Side-chain swaps in an antibody Fv against a cyanobacterial Rubisco small subunit

An arginine just past the end of a strand was the most distinctive residue of this site, and both chains of the starting antibody gathered around it. The target was the small subunit of ribulose bisphosphate carboxylase from Cyanophyceae, possibly only one domain of it. Nothing was measured in a laboratory: the structures were predicted, and each outcome was called from a computed score.

Target: MNGSLTIAWIREVLSQKFYIGVEQADTRRFRANSWSDCGVIRATQEEEAIAAVAQLLQRYPHQYVRLFSINPGTRQRGSGLVIQQPDVL

Starting Fv: VH: EVQLVESGGGLVQPKGSLKLSCAASGFTFGDYDMNWVRQAPGKGLEWVARIRPKSKNYATYYADSVKDRFTISRDDSQSMLYLQMNNLKTEDTAMYYCVRDELTQTARGSIYLFVYWGQGTLVTVSA VL: DIQMTQSTSSLSASLGDRVTISCRASQDIRSYLNWYQQKPDGTVKVLIYYASNLDSGVPSRFSGSGSGTDYSLTISNLEQEDIATYFCQQAYKNYWTFGGGTKLEIK

Co-folded model of the target and the binder:
Amino acid sequence: MNGSLTIAWIREVLSQKFYIGVEQADTRRFRANSWSDCGVIRATQEEEAIAAVAQLLQRYPHQYVRLFSINPGTRQRGSGLVIQQPDVL
Amino acid sequence: EVQLVESGGGLVQPKGSLKLSCAASGFTFGDYDMNWVRQAPGKGLEWVARIRPKSKNYATYYADSVKDRFTISRDDSQSMLYLQMNNLKTEDTAMYYCVRDELTQTARGSIYLFVYWGQGTLVTVSA
Amino acid sequence: DIQMTQSTSSLSASLGDRVTISCRASQDIRSYLNWYQQKPDGTVKVLIYYASNLDSGVPSRFSGSGSGTDYSLTISNLEQEDIATYFCQQAYKNYWTFGGGTKLEIK
């Protein structure tokens, strides 16, 4: 996972005052485009959001993990970013 | 837009029964935990019951004050939450709110919040 | 059930004051504590989650602190819009409990 790409994405989402949604999937569910909800990061500070993401990655070390933006006013989901893929083999 | 609309409140005598409904829209209802929270006139908030989504086997949880008298249920195909209330007491008189909680992630871990509230439906238990 | 006690049911203060609202749990809730504001019209919103995290859009004059069994909400520089009832709520495990509420009035 590219850490600097993830940080840049988080920074952009927070600059819009959006929340960060989180999803995870094992390989079977990923191939089926079937993601499990992992809740929402409501942090407004970049450092806090990054720390919350790091905690999530430790909890799901062998899963695909993706983030997506959430507009809290419209509740519309924005574009996402897969930030972790499990190791093959 | 998340919308939660309660119905089924009214006047009922002690030991009577009533079934509350909550119609949900604006989100994938089947993915979320749902709750009932009540507030007696002039009093504080009291959580009543929770039902988890299908992914958590529809597990249910009740406050001690209503356990064995109330039953929370859901119909995911119709996006409906229910509360069956039996053996009603005057202490059950309250505004009943349908509430969707939300898992919130922090640097220290995760916590559920009561973020989305309906307008409430009034239940009056009086002889 | 875990009991949540807000020992002060009603609080009167002046504009610009700093007030602290206390909340005590009957057992260690490991900072699984939220604060809600209920306005006079009955609407409820999140103020603080996980004891000390300020929710988005909540003014910075609100803050939360505490751990274990003892928690507090502090409001600095009181404004007219802060007239409300404030509830703590434990979110430990799958059973929730609200405190009895603290009604704040501006004198």

Numbering is sequential along each chain; antibody residues are marked VH or VL, and all others belong to the target. The arginine, Arg42, formed salt bridges with VH Glu102 and VL Asp55 and lay against VH Thr104, VH Leu113 and VL Tyr49. CDR-H3 made backbone hydrogen bonds with the strand residue Val40 and reached a helix bearing Ala51, Gln55, Leu56 and Arg59. Each mutant was built from, and compared with, the best design so far, called the incumbent.

1. With VH p.Leu103Phe and VH p.Thr104Phe in CDR-H3, the mutant was expected to be a far weaker binder. Leu103 of VH had rested on Gly39 and bonded to the Val40 backbone, while its neighbour touched Arg42. The mutant could not be placed reliably on the target. Two adjacent rings may have crowded the strand, although neither was tested alone.

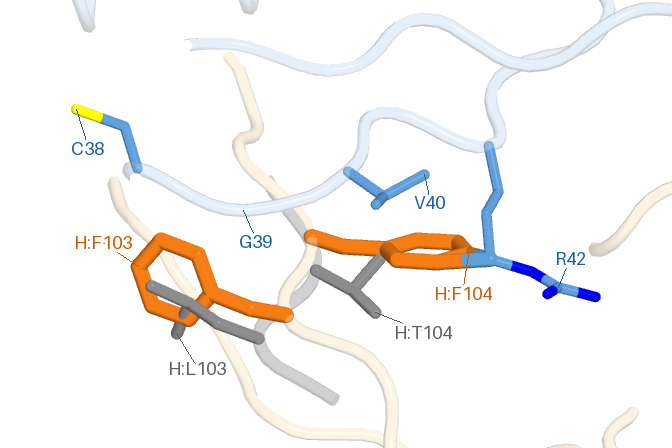
VH p.Leu103Phe and p.Thr104Phe near Gly39, Val40 and Arg42, with old side chains gray, new ones orange and target residues blue. In every panel, a dashed line is a polar contact in that particular model; the text follows the consensus of the predictions, so the two can differ.

2. Combining VH p.Gly109Leu in CDR-H3, VL p.Tyr49Asn in the framework and VL p.Asp55Glu in CDR-L2 gave a mutant far inferior by the score. The glycine had only grazed Arg59, but the other two had flanked Arg42. No dependable binding geometry emerged. Removing a ring and lengthening an acid could both have unsettled the arginine, but the blame could not be divided.

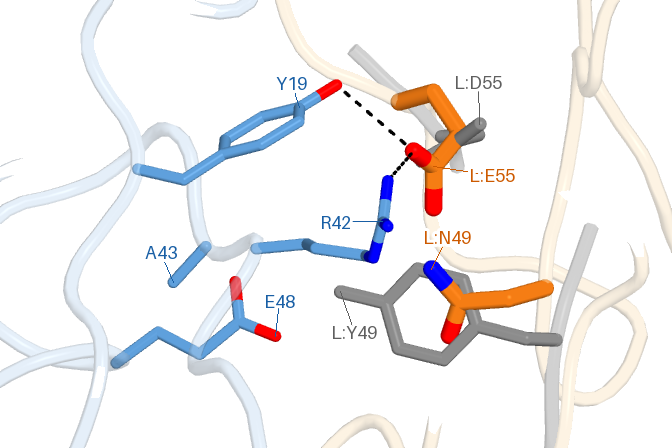
VL p.Asp55Glu and p.Tyr49Asn with Tyr19, Arg42 and Glu48.

3. On its own, VH p.Gly109Ser underperformed in silico. The serine brushed Gln55 instead of Arg59. Elsewhere, VH Tyr32 met Asp37 and VL Asp55 bonded to Tyr19, while VL Asn53 lost its hydrogen bond to Glu48. These shifts did not clearly explain the result; the loop may have needed glycine's backbone freedom.

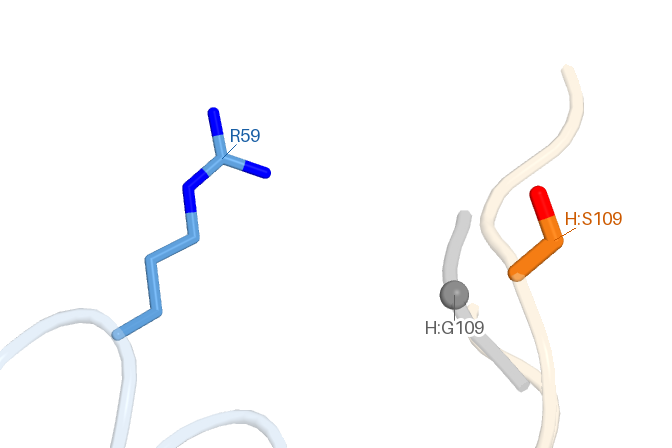
VH p.Gly109Ser beside Arg59.

4. The pair VH p.Glu102Pro, in CDR-H3, and VL p.Tyr49Asp was far inferior by the score. Both original residues had touched Arg42, and the glutamate had also lain against Val40. The mutant's placement was uncertain. Proline removes the charge and constrains the backbone, and an aspartate elsewhere apparently could not compensate for the lost salt bridge and ring.

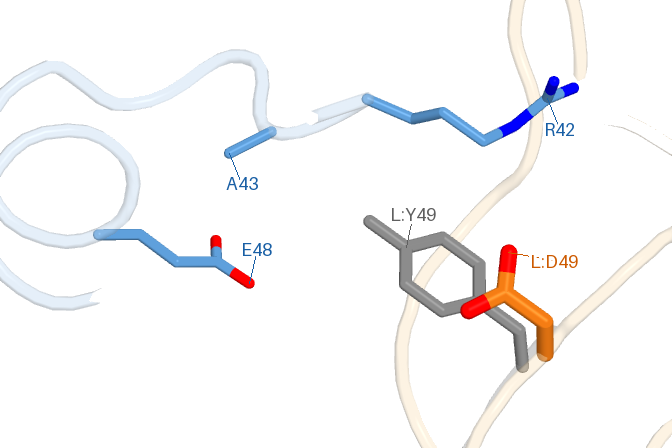
VL p.Tyr49Asp near Arg42, Ala43 and Glu48, with the mutant laid onto the earlier design's pose.

5. VL p.Tyr49Phe was expected to yield a weaker binder. Phenylalanine lay against Arg42 just as tyrosine had, so the contacts offered no explanation. Because the swap removed only a hydroxyl, that group presumably mattered, perhaps by positioning the ring or suiting its polar surroundings.

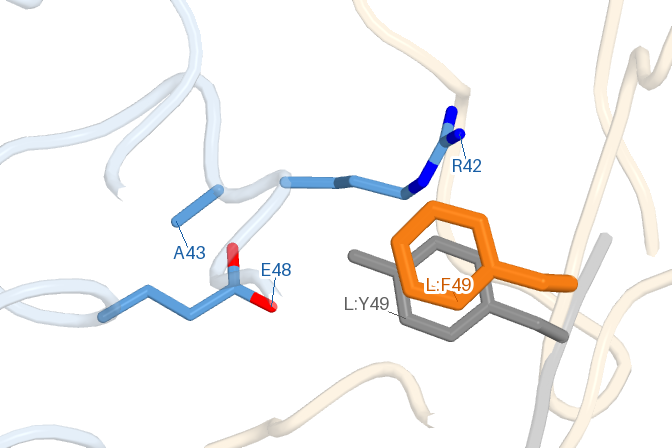
VL p.Tyr49Phe beside Arg42, Ala43 and Glu48.

6. A mutant carrying VH p.Gln105Lys in CDR-H3 and VL p.Ser56Trp in CDR-L2 underperformed by a wide margin in silico. Glutamine had hydrogen-bonded to Arg59 and the Cys38 backbone. Lysine lost both bonds, kept the backbone link to Val40 and brought a positive charge close to Arg59. The tryptophan extended serine's Tyr19 contact to Lys17 and Pro72. Repulsion was a plausible cause, though the swaps were not separated.

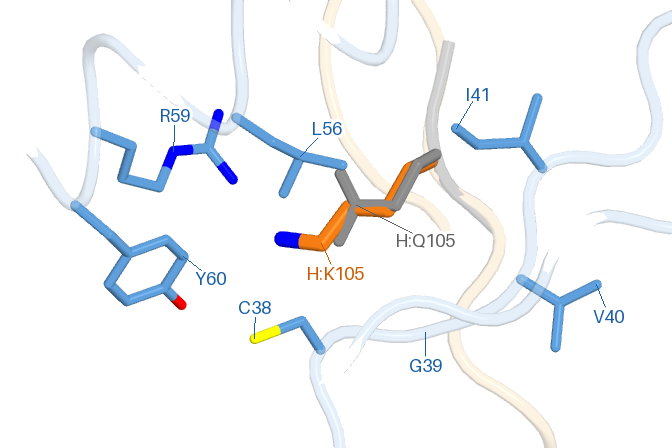
VH p.Gln105Lys among Cys38, Val40, Leu56 and Arg59.

7. VH p.Ala107Ser in CDR-H3, together with VL p.Ser56Tyr, was superior by the score, and both swaps entered the incumbent. The new serine touched Ala51, as alanine had. The tyrosine kept the Tyr19 contact, added Lys17 and Thr44, and hydrogen-bonded to the Lys17 backbone. VH Thr104 also gained a hydrogen bond to Arg42, and VH Tyr32 reached Asp37. The ring's wider coverage may have helped, but tryptophan had made similar contacts in a losing mutant, and neither swap was isolated.

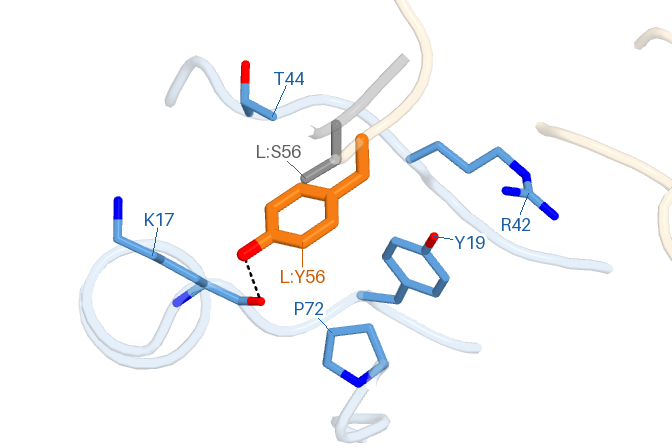
VL p.Ser56Tyr with Lys17, Tyr19, Thr44 and Pro72.

8. Next came VH p.Tyr32Glu in CDR-H1 with VH p.Ser107Thr, a combination expected to be a much weaker binder. Tyrosine had lain against Asp37, and glutamate put a like charge there instead. Threonine kept Ala51 and added contacts with Glu48 and Gln55, while VH Glu102 gained a salt bridge to Arg75. Repulsion between the acids may have outweighed these additions, or threonine's extra bulk may itself have been costly.

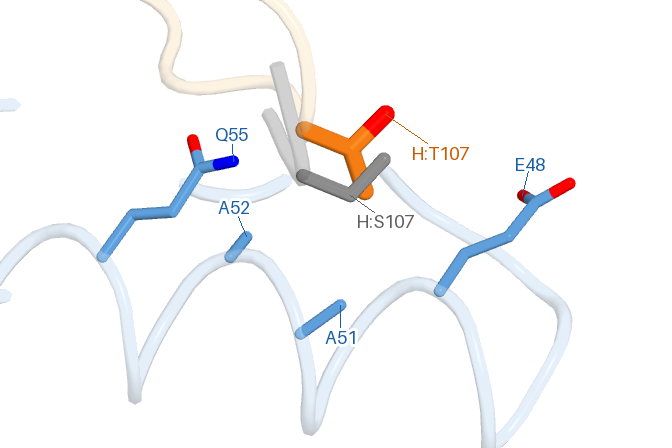
VH p.Ser107Thr near Glu48, Ala51 and Gln55.

9. The single swap VH p.Gln105Phe outperformed the incumbent in silico and was carried forward. Glutamine's hydrogen bonds to Cys38 and Arg59 disappeared, but the backbone bond to Val40 survived. The ring settled among Val22, Cys38, Gly39, Leu56, Arg59 and Tyr60, between strand and helix. VH Asp31 also reached Ser36 and Asp37. Filling this partly hydrophobic space with an uncharged ring appeared to be worth more than the lost polar bonds.

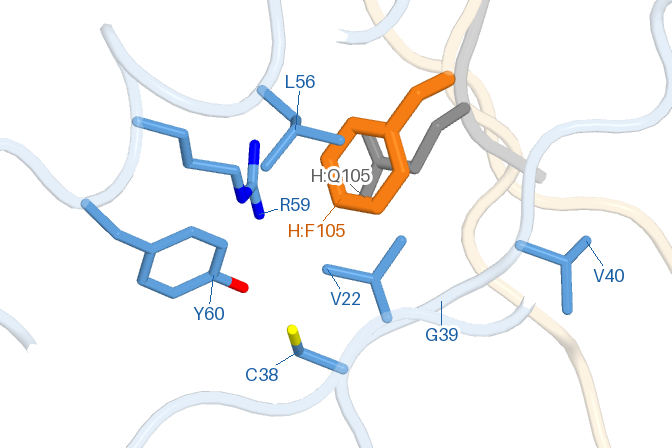
VH p.Gln105Phe among Val22, Cys38, Leu56, Arg59 and Tyr60.

10. By the score, VH p.Ser107Ile was inferior. Isoleucine touched Ala51, as serine had, and gained no new partner, so the contacts left the drop unexplained. Taken with the threonine mutant, the result suggested that a branched side chain fitted poorly this close to the helix.

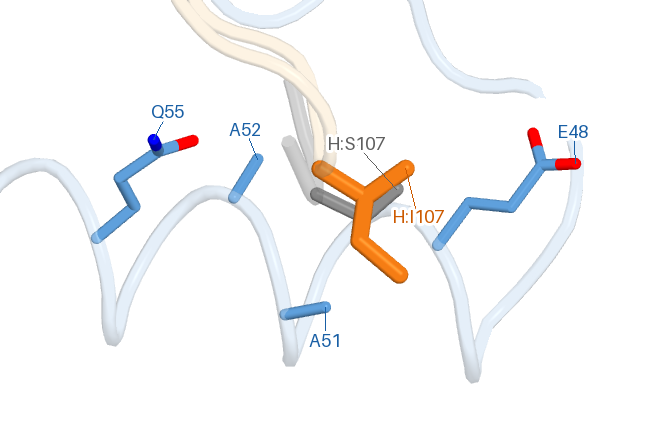
VH p.Ser107Ile beside Glu48, Ala51 and Gln55.

11. VH p.Glu102Ile with VH p.Leu103Tyr was expected to be a far weaker binder. Isoleucine gave up the Arg42 salt bridge and scarcely reached Val40. Tyrosine retained leucine's contacts with Arg59 and the Val40 backbone, adding a hydrogen bond to Arg59. However, VH Thr104 lost its bond to Arg42, and VH Phe105 its contact with Arg59. Loss of the acid was a likely cause, although the ring could have contributed.

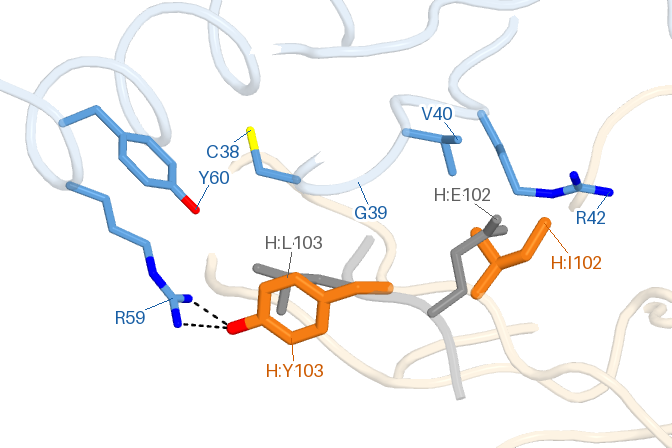
VH p.Leu103Tyr and p.Glu102Ile with Val40, Arg42 and Arg59.

12. Pairing VH p.Thr106Met in CDR-H3 with VL p.Tyr49Thr produced a mutant that underperformed badly in silico. Methionine, like the threonine before it, only skimmed the helix near Ala52 and Gln55. The short VL side chain no longer reached Arg42 or any other steady partner, and CDR-H3 lost contacts with Val40, Ala51 and Tyr60. Removing the ring may have loosened the whole arrangement, but methionine's share was unknown.

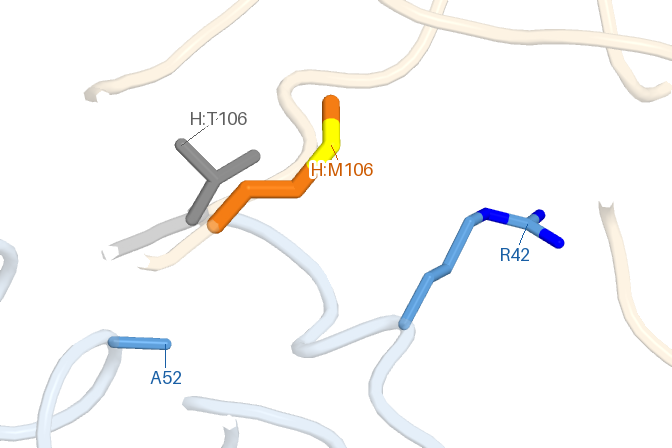
VH p.Thr106Met with Arg42 and Ala52.

13. The triple mutant VH p.Tyr32His, p.Leu103Glu and p.Phe105Trp was expected to be a stronger binder and became the incumbent. Histidine preserved tyrosine's hydrogen bond and contact with Asp37. Glutamate kept the Val40 backbone bond and turned a simple contact with Arg59 into a salt bridge. Tryptophan gave up Val22 and Tyr60, but stayed against Gly39, Leu56 and Arg59, reached Gln55 and hydrogen-bonded to the Cys38 backbone. VH Ser107 traded Ala51 for a backbone hydrogen bond with Gln55. The charge pairing and a ring able to donate a hydrogen bond were both plausible sources of the gain.

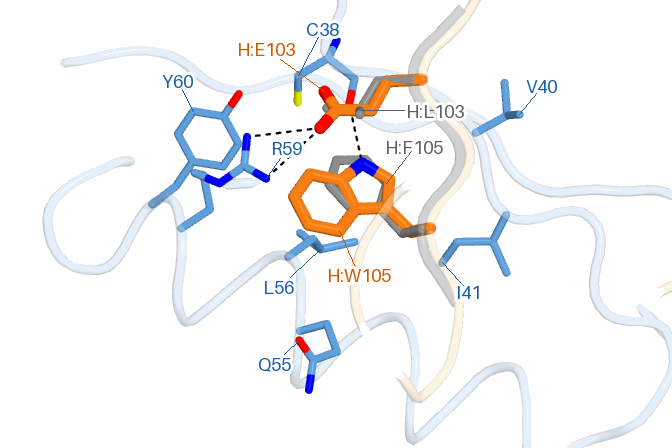
VH p.Phe105Trp and p.Leu103Glu with Cys38, Val40, Leu56 and Arg59.

14. Three CDR-H3 swaps, VH p.Arg108Asn, p.Ser110Thr and p.Leu113Tyr, made a mutant far inferior by the score. The original arginine had made marginal contact with Gln55, the serine had hydrogen-bonded to Arg59, and the leucine had lain against Arg42. No trustworthy complex was predicted. Added bulk beside either target arginine might have been responsible, as might a change in loop shape.

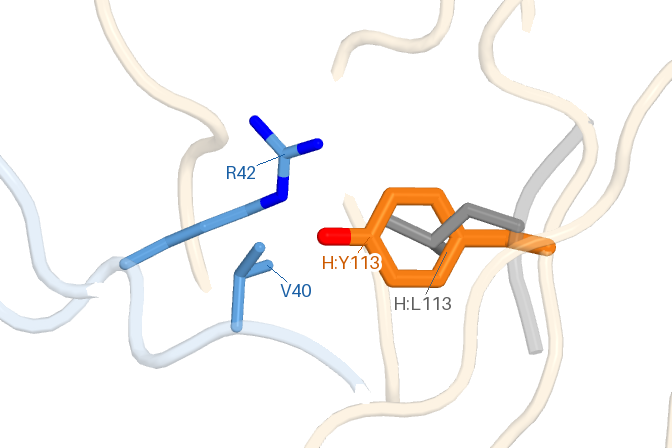
VH p.Leu113Tyr near Val40 and Arg42, with the mutant laid onto the earlier design's pose.

15. VH p.Glu103Asp plus VL p.Tyr49Ala fell far below the incumbent in silico. Aspartate maintained both the Arg59 salt bridge and the Val40 backbone bond, whereas alanine had no lasting contact with the target. VH Asp31 also lost its bond to the Asp37 backbone. Suspicion fell mainly on the missing ring at Arg42, without clearing the shorter acid.

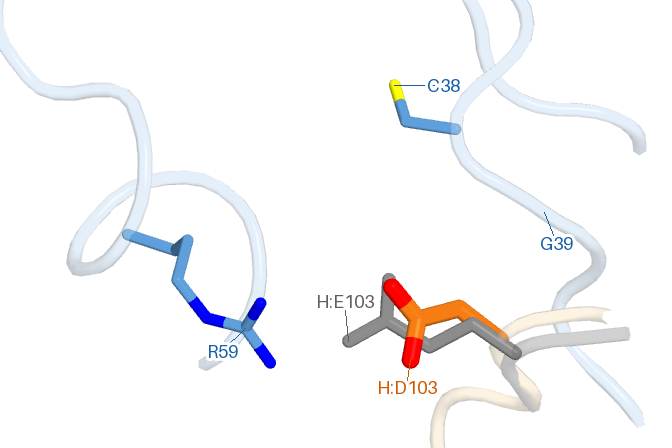
VH p.Glu103Asp with Cys38, Gly39 and Arg59.

16. The reversion VH p.His32Tyr was about level by the score, so histidine stayed. Both rings lay against Asp37 and hydrogen-bonded to it. This implied that the gain in mutant 13 had come chiefly from VH Glu103, VH Trp105 or both.

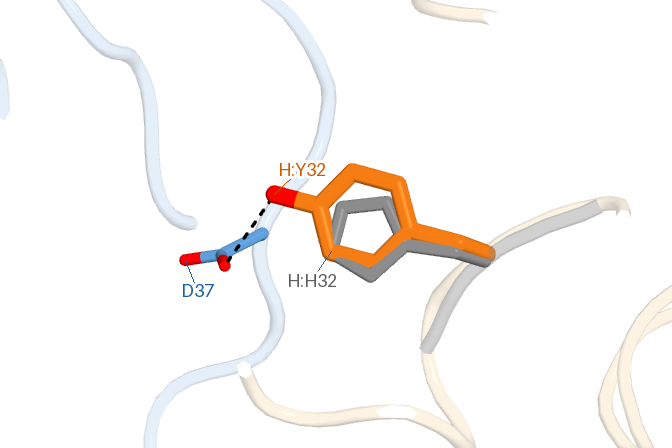
VH p.His32Tyr beside Asp37.

Mutant 13 was the best design overall, with a confidently predicted interface, and was expected to be a far stronger binder than the start. It carried VH p.Tyr32His, p.Leu103Glu, p.Gln105Trp and p.Ala107Ser, along with VL p.Ser56Tyr.

Final Fv: VH: EVQLVESGGGLVQPKGSLKLSCAASGFTFGDHDMNWVRQAPGKGLEWVARIRPKSKNYATYYADSVKDRFTISRDDSQSMLYLQMNNLKTEDTAMYYCVRDEETWTSRGSIYLFVYWGQGTLVTVSA VL: DIQMTQSTSSLSASLGDRVTISCRASQDIRSYLNWYQQKPDGTVKVLIYYASNLDYGVPSRFSGSGSGTDYSLTISNLEQEDIATYFCQQAYKNYWTFGGGTKLEIK

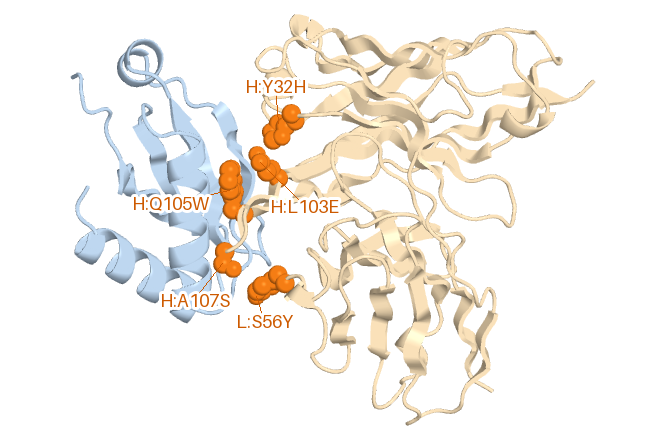
The whole final complex, with the target pale blue, the binder pale orange and side chains that differ from the start as orange spheres.

The predictions favored a binder that bonded to the Val40 backbone through VH positions 103 and 105 and supplied acids to both target arginines. Arg42 was held by VH Glu102 and VL Asp55, flanked by VH Thr104, VH Leu113 and VL Tyr49. Arg59 was met by VH Glu103 and VH Ser110. Between strand and helix, VH position 105 favored an aromatic ring, the one gain traced to a single swap. Tyrosine or histidine served equally at VH position 32 beside Asp37, and a VL tyrosine at 56 near Lys17 accompanied an improvement.

The clearest things to avoid, by these predictions, were replacing VL Tyr49, even with phenylalanine, and enlarging VH Gly109 or VH Ser107. Evidence from combined swaps also argued against removing the acid at VH position 102, placing lysine at VH position 105 beside Arg59, or setting glutamate at VH position 32 against Asp37.